The starting design was a 67-residue minibinder with two helices joined by a loop, set against YceI, a polyisoprenoid-binding protein from Mucilaginibacter. All structures and effects on binding described here came from computation, not from experiment.

Target: MNKKYIAIILFFLTNCAFAQVKHTVTKSSITFKIRNMGINTDGNIGGLQASIQFDPANLNSSIIEATADVNTINSDNDLRDEHLKGDSFFDVAKYPKITVKSVSIKQKSGDNYIGQFNITIKARTKSVDVPFTYTVAGANASFKGTMKLKRSDFDLGGGSMVLSDDITIAIDVETSK

Starting design: MSLEEELKALQDKHRNLGNDIFFLKDAIAQPKSGKRRKEMKKHLKRLKRMHKVAKKEVEEAKRRLGL

The two are predicted to dock like this:
Amino acid sequence: MNKKYIAIILFFLTNCAFAQVKHTVTKSSITFKIRNMGINTDGNIGGLQASIQFDPANLNSSIIEATADVNTINSDNDLRDEHLKGDSFFDVAKYPKITVKSVSIKQKSGDNYIGQFNITIKARTKSVDVPFTYTVAGANASFKGTMKLKRSDFDLGGGSMVLSDDITIAIDVETSK
Amino acid sequence: MSLEEELKALQDKHRNLGNDIFFLKDAIAQPKSGKRRKEMKKHLKRLKRMHKVAKKEVEEAKRRLGL
């Protein structure tokens, strides 16, 4: 048996185990925009808890998972926030969290990526494509994405003659490696 | 359609009209509503009437189910 091949194989096996890159979230912003009678209504959701394992050199083993706390919803109007948390919308008494789990991540060009994510709101899970940018400055990184959802997909209120079905979500996450 | 399915549809209609009333009031209160506020107030009166009718429909459907 050739001992040189055994050593080379062991060396490669041990070096393959280091491909995982973990990110610690240092700052986050999740903002939503929806039209009400054609007037933009903006808000944010906080309480982000995320597990981010992301390596541009190894996208097929990268995993992004996160939750946000709907109890923190803030649209700068107390009556609106109470209504959004109620049983006709988010029903936060029963469903306090929004969950996002990556399925696949592909590089489009340069700093531009597209991720397929499973998003769970209330009792429903939908697959959504999320374009985002990933940029690096030393040990710090920035993820900036846009998610487009429909209220009807998640039973977030019903059919409406007033409130748009389209929701745009801007996601801005800063991390350290 | 079963009577239970009919009740569910009427309850959803009533809830959806309630949501629309809430968000229309919210829109009317915003400064950006401007000249549209008068038309929005007319729409609000119509939605309130529709909401009252939907409530009666739910009550009738419940009565038919023995609820």

The binder's first helix made most of the contacts, lying across the target's helical Leu79, Arg80 and His83, nearby Phe89, and the loop from Gly158 to Leu163. The end of that helix, the connecting loop and the second helix gathered around the target's Asn36, Met37 and Ile39. Each mutant was compared with the parent sequence, meaning the best design up to that point.

The first change, p.Leu24Trp, replaced a first-helix leucine that rested against the target's Met37 and Val162. The modelled interface deteriorated sharply. Tryptophan kept only the Val162 contact, and the binder's Lys32 lost touch with the target's Ile39. The large, rigid ring was probably too bulky for the space.

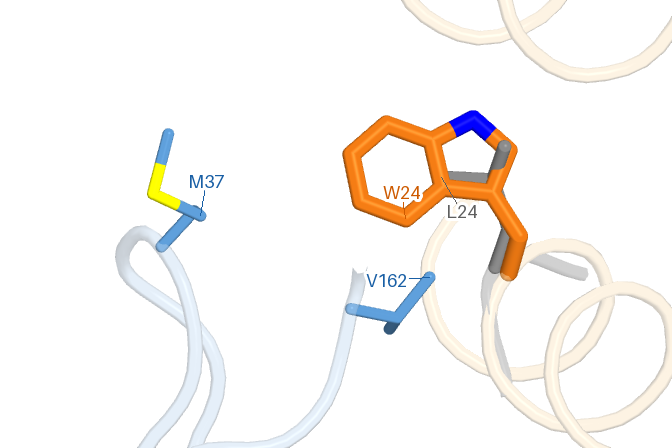
The p.Leu24Trp change beside Met37 and Val162, with the old side chain gray, the new one orange and target residues blue. Dashes in these pictures mark polar contacts in a single prediction; the text counts only contacts that most of the models share.

One turn along, p.Ala27Val enlarged an alanine that touched the target's Met37. This was predicted to be harmless but no gain, and the parent stayed. Valine also reached the target's Asn36 and Ile39, and the second helix picked up contacts with both Met37 and Met161. However, the binder's Phe23 stopped packing against Asn36 and its Asp26 lost a hydrogen bond there, so gains and losses may have cancelled.

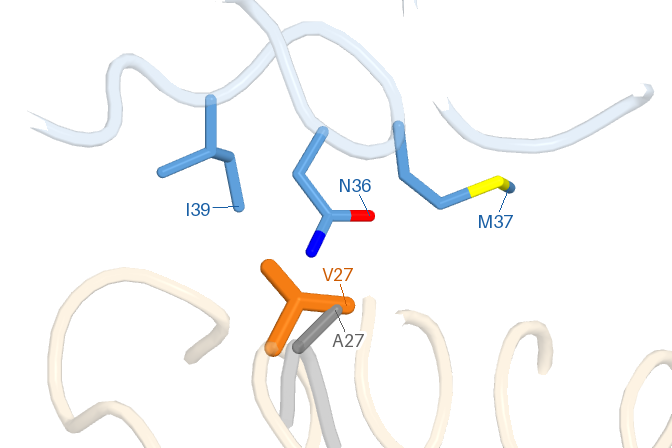
The p.Ala27Val change with the target's Asn36, Met37 and Ile39.

Next, p.Asp26Leu removed a first-helix aspartate that hydrogen-bonded to the target's Asn36 and formed a salt bridge with its Arg80. The mutant was expected to be a stronger binder and became the parent sequence. Leucine simply lay against Arg80, while the binder's Arg15 and Phe23 stopped packing against the target's Ser88 and Asn36, respectively. Arginine has a long hydrocarbon stem, and covering it may have been worth more than polar bonds that must compete with water.

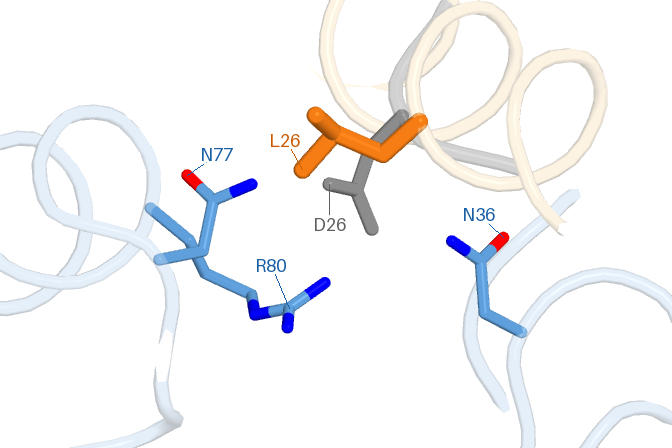
The p.Asp26Leu change with the target's Asn36, Asn77 and Arg80.

The pair p.Asn19Trp and p.Asp20Trp altered the middle of the first helix. Asn19 had hydrogen-bonded to the target's His83 and touched Phe89, while Asp20 had bonded to Ser160 and the backbone of Met161 and nestled against Val162. Together the changes were predicted to be very harmful. The mutant could not be placed reliably on the target. Two big rings plausibly overwhelmed a close polar fit, though neither could be blamed individually.

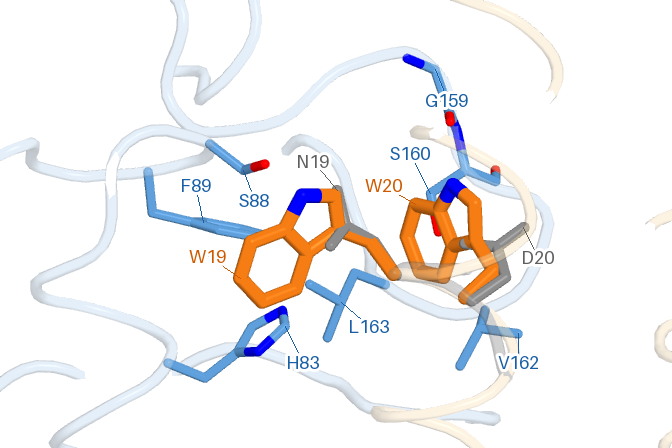
The p.Asn19Trp and p.Asp20Trp changes, overlaid on the parent's pose, near the target's His83, Phe89, Ser160 and Val162.

With p.Asp20Glu, the aspartate bonded to the target's Ser160 and Met161 backbone kept its charge and grew by one carbon. A much weaker binder was expected. Glutamate made the same contacts, so these did not explain the size of the loss. Nearby, the binder's Asn16 left the target's Gly158, Asn19 traded Phe89 for a bond to the Gly157 backbone, and Arg15 regained Ser88. The extra length may have nudged the helix out of position.

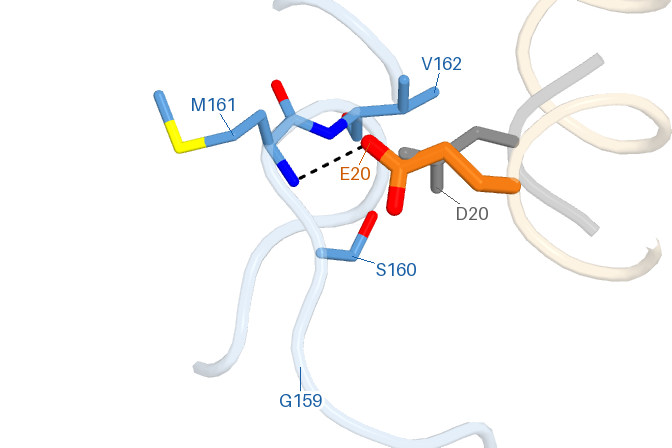
The p.Asp20Glu change with the target's Gly159, Ser160, Met161 and Val162.

The following mutant combined p.Pro31Val, at a loop proline with no lasting target contact, and p.His43Phe, at a second-helix histidine that in this parent touched the target's Met37. The modelled interface improved, and both changes were carried forward. Valine only grazed the target's Ile39, whereas phenylalanine packed against Met37 and Met161, and the binder's Leu47 also reached Met161. Methionines pack well with aromatic rings, making Phe43 the likelier contributor, but the two changes were never tested apart.

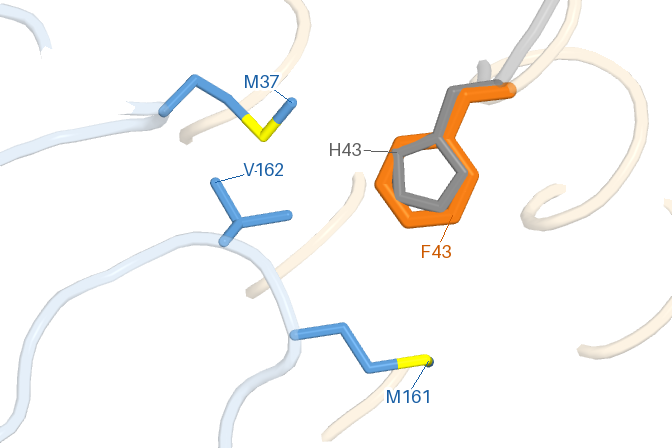
The p.His43Phe change with the target's Met37, Met161 and Val162.

Then p.Asn19His revisited the asparagine that bonded to the target's His83 and leaned on Phe89. Predicted binding was essentially unchanged, and the parent was retained. Histidine preserved both contacts and added packing and a hydrogen bond with the target's Ser88. It seemed an adequate polar substitute whose extra bond brought little.

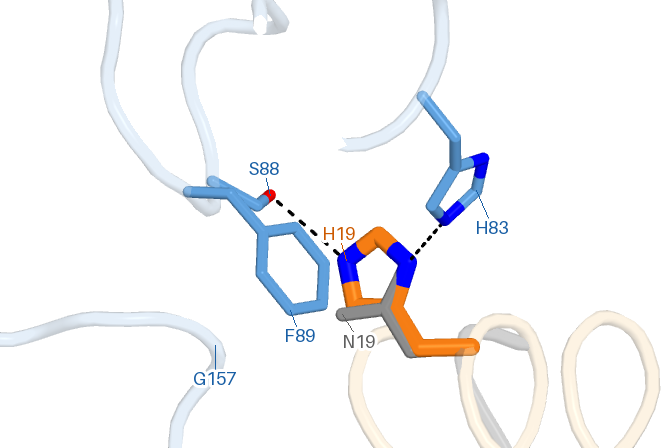
The p.Asn19His change with the target's His83, Ser88, Phe89 and Gly157.

Another mutant paired p.Asn19His, at that same site by the target's His83 and Phe89, with p.Lys56Ala, at a second-helix lysine off the interface. The combination was predicted to be harmless, without displacing the parent. Histidine again added Ser88 and alanine made no stable contact, suggesting that the lysine mattered little to binding.

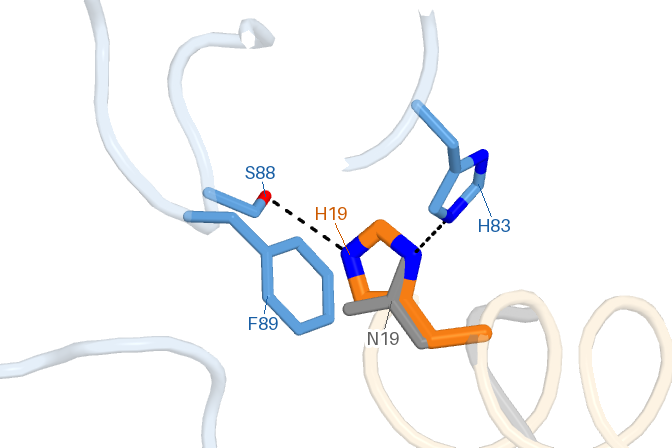
The p.Asn19His change in this double mutant, with the target's His83, Ser88 and Phe89.

In p.Asn19Arg with p.Phe23Leu, the asparagine by the target's His83 and Phe89 was replaced along with a phenylalanine one turn away. That ring packed against the target's Arg80, His83, Phe89 and Leu163, and its backbone bonded to Asn36. The modelled interface deteriorated. Arginine lost the His83 hydrogen bond and reached the backbone of the target's Gly157 and Gly159, close to the like charge of Arg151. Leucine kept the backbone bond but packed only against Val162 and Leu163. Charge repulsion, loss of the ring, or both could have been responsible.

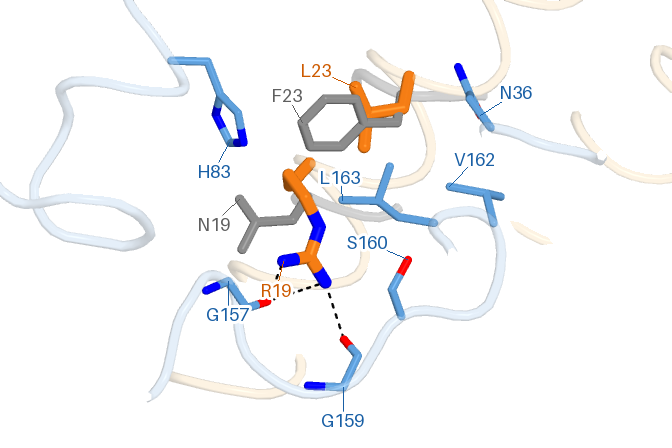
The p.Asn19Arg and p.Phe23Leu changes near the target's His83, Gly157, Gly159, Val162 and Leu163.

The changes p.Ala27Ser and p.Arg36Lys both concerned the target's Met37, which the binder's Ala27 touched and whose backbone bonded to the second helix's Arg36. This mutant was expected to bind more weakly. Serine hydrogen-bonded to the target's Asn36 instead, lysine found no regular partner, and the binder's Leu24 and Met40 also lost Met37. Uncovering that methionine was the likely cost, although the share of each change was unknown.

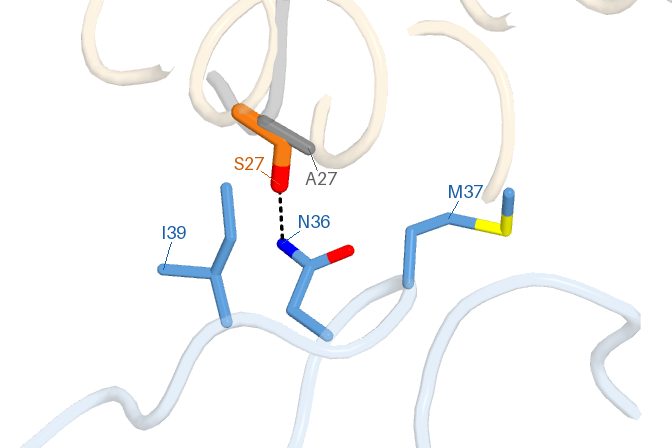
The p.Ala27Ser change with the target's Asn36, Met37 and Ile39.

Early in the first helix, p.Leu10Ala shortened a leucine with no persistent target contact. The modelled interface held steady, and the parent stood. Alanine stayed clear of the target too, so the position probably had little direct role in binding.

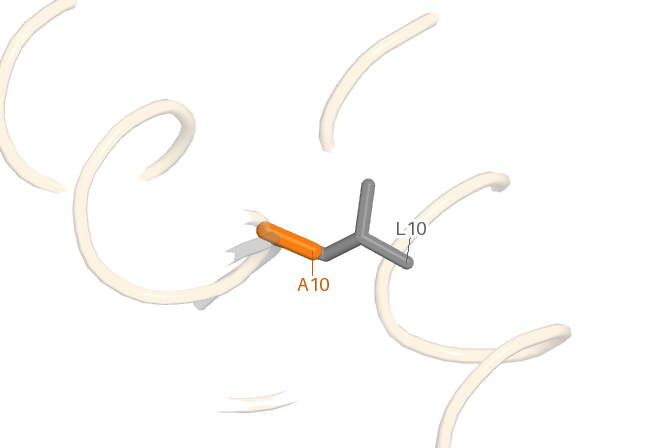
The p.Leu10Ala change, with no target residue near enough to draw.

The next mutant joined p.Leu24Ala, at the leucine against the target's Met37 and Val162, with p.Leu67Gln, at the binder's non-contacting C-terminus. The pair was predicted to be harmless, though not helpful enough to keep. Alanine just brushed the target's Asn36, Met37 and Val162, and glutamine remained off the interface. The binder's Arg36 lost its Met37 bond and Leu47 lost Met161, while Ala27 gained Asn36 and Met50 gained Met161, perhaps in compensation.

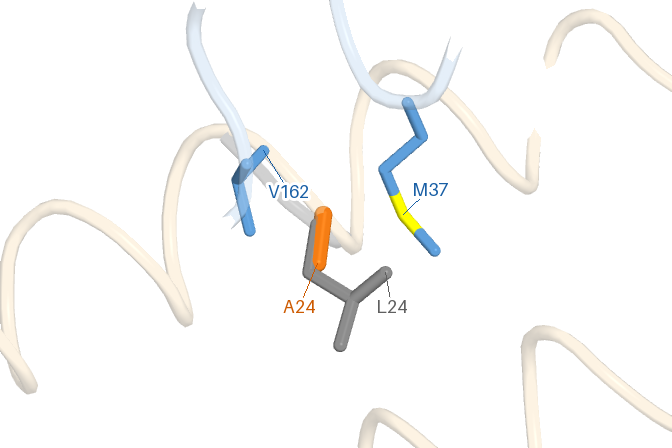
The p.Leu24Ala change in this double mutant, with the target's Met37 and Val162.

On its own, p.Leu24Ala again trimmed the side chain lying against the target's Met37 and Val162. It was expected to be neither a stronger nor a weaker binder, leaving the parent in place. Alanine made the same faint contacts, with no shifts elsewhere. Given the tryptophan result, this position apparently tolerated spare room far better than crowding.

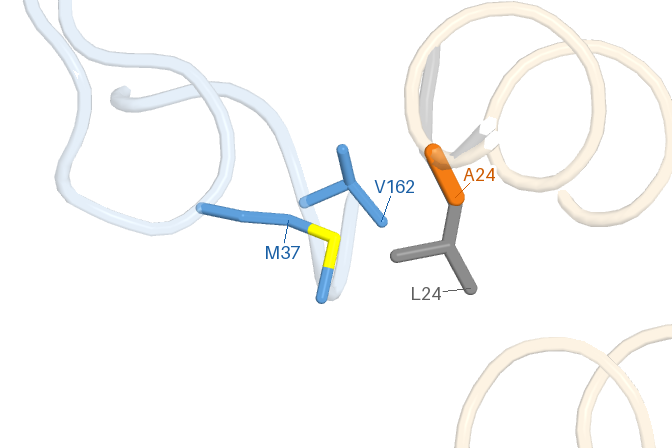
The single p.Leu24Ala change with the target's Met37 and Val162.

A further combination put p.Asn19His, beside the target's His83 and Phe89, together with p.Leu67Gln at the free tail. The modelled interface was about as good as before, and neither change was kept. Histidine once more added the target's Ser88, and glutamine stayed away. The binder's Phe43 slipped off the target's Met161, which hinted that this contact was not essential by itself.

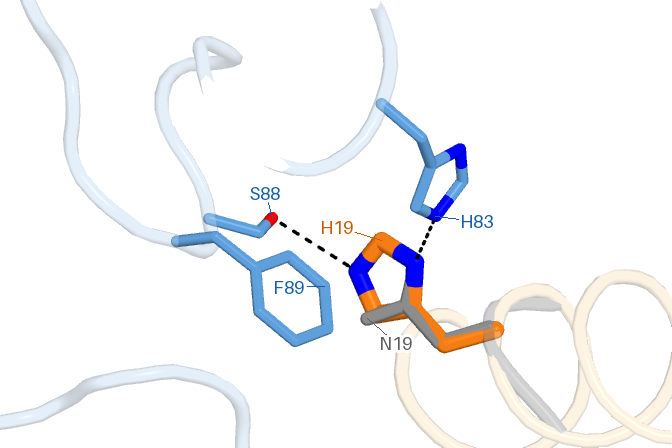
The p.Asn19His change, made alongside p.Leu67Gln, with the target's His83, Ser88 and Phe89.

With p.Phe23Val, a short branched side chain replaced the ring seated among the target's Arg80, His83, Phe89 and Leu163. The change was predicted to be severely harmful. Valine kept the backbone bond to the target's Asn36 and packed against Asn36, Val162 and Leu163, while the binder's Phe43 lost Met161. Like leucine earlier, it failed to reach Arg80, His83 and Phe89, suggesting that the ring was needed to span this hollow. Valine's poor fit in helices may have added to the cost.

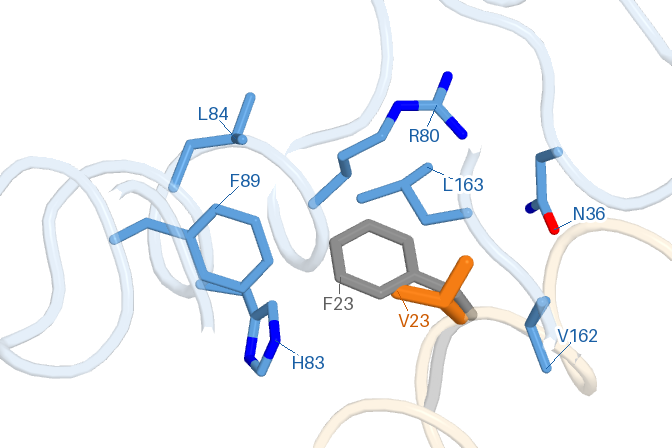
The p.Phe23Val change with the target's Asn36, Arg80, His83, Leu84, Phe89, Val162 and Leu163.

The pair p.Phe22Lys and p.Leu47Ala replaced a first-helix ring lying on the target's Leu79, Arg80 and His83, and a second-helix leucine touching Met161. A weaker binder was expected. Lysine retained only His83 and alanine fell out of contact, though the binder's Met50 reached Met161. Since Leu47 had lost that contact harmlessly before, the missing ring and a positive charge near Arg80 were the likelier causes, but this was not isolated.

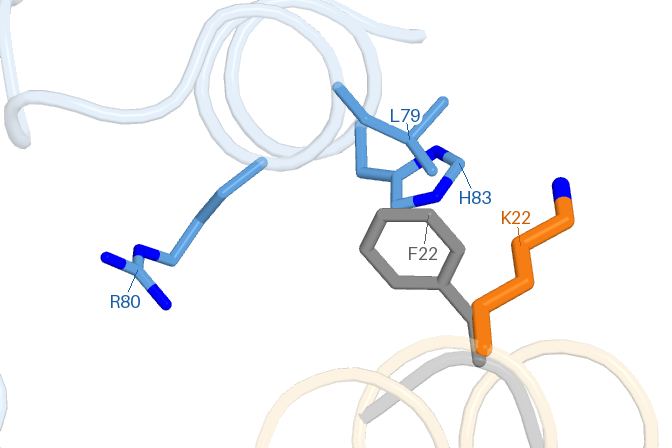
The p.Phe22Lys change with the target's Leu79, Arg80 and His83.

Late in the second helix, p.Arg63Lys exchanged an arginine that had no settled contact with the target. It was predicted to be harmless, and the parent remained. Lysine kept the charge and also stayed off the interface, so there was presumably little to disturb.

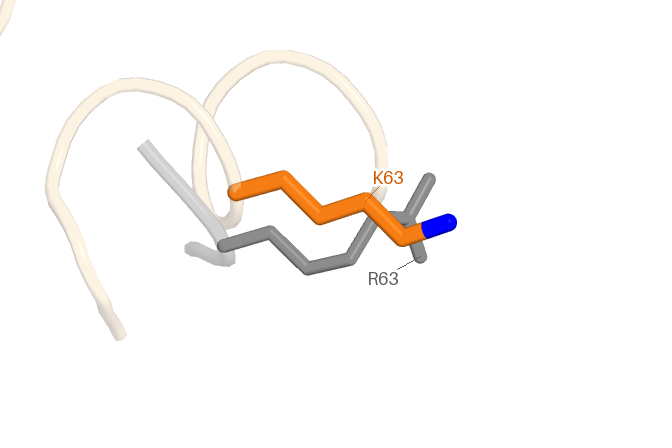
The p.Arg63Lys change, with no target residue within drawing range.

The best design overall carried p.Asp26Leu, p.Pro31Val and p.His43Phe. It was expected to be a much stronger binder than the starting design, and its interface was modelled with confidence.

Final design: MSLEEELKALQDKHRNLGNDIFFLKLAIAQVKSGKRRKEMKKFLKRLKRMHKVAKKEVEEAKRRLGL

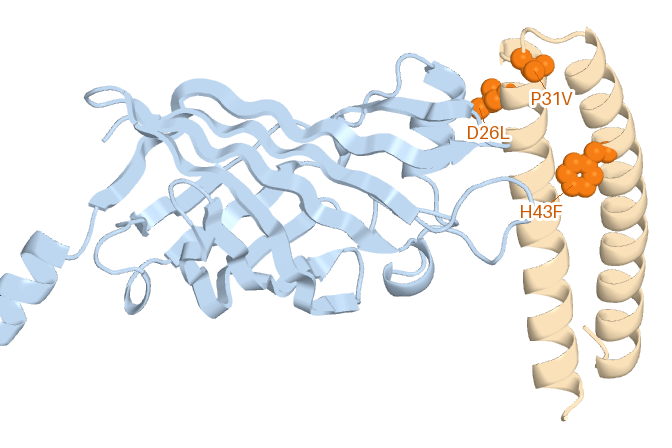
The final complex, with the target pale blue, the binder pale orange and the side chains that differ from the start as orange spheres.

For this target, the predictions favor a nonpolar face secured by a few well-fitted polar groups. On the binder, they favor an aromatic ring at 23 to reach the target's Arg80, His83 and Phe89, probably another at 22 over Leu79, and leucine rather than aspartate at 26 against Arg80. Position 20 suits a short aspartate bonded to the target's Ser160 and Met161 backbone, and 19 suits asparagine or histidine bonded to His83. The target's Met37 and Met161 appear to want hydrophobic cover, supplied here by the binder's Leu24, Ala27, Met40, Phe43 and Leu47, with Phe43 supported only in company with Val31.

The predictions argue against great bulk at binder position 24, a longer side chain at 20 and a smaller one at 23. Less firmly, they discourage positive charges at 19 and 22 and changes that leave the target's Met37 uncovered.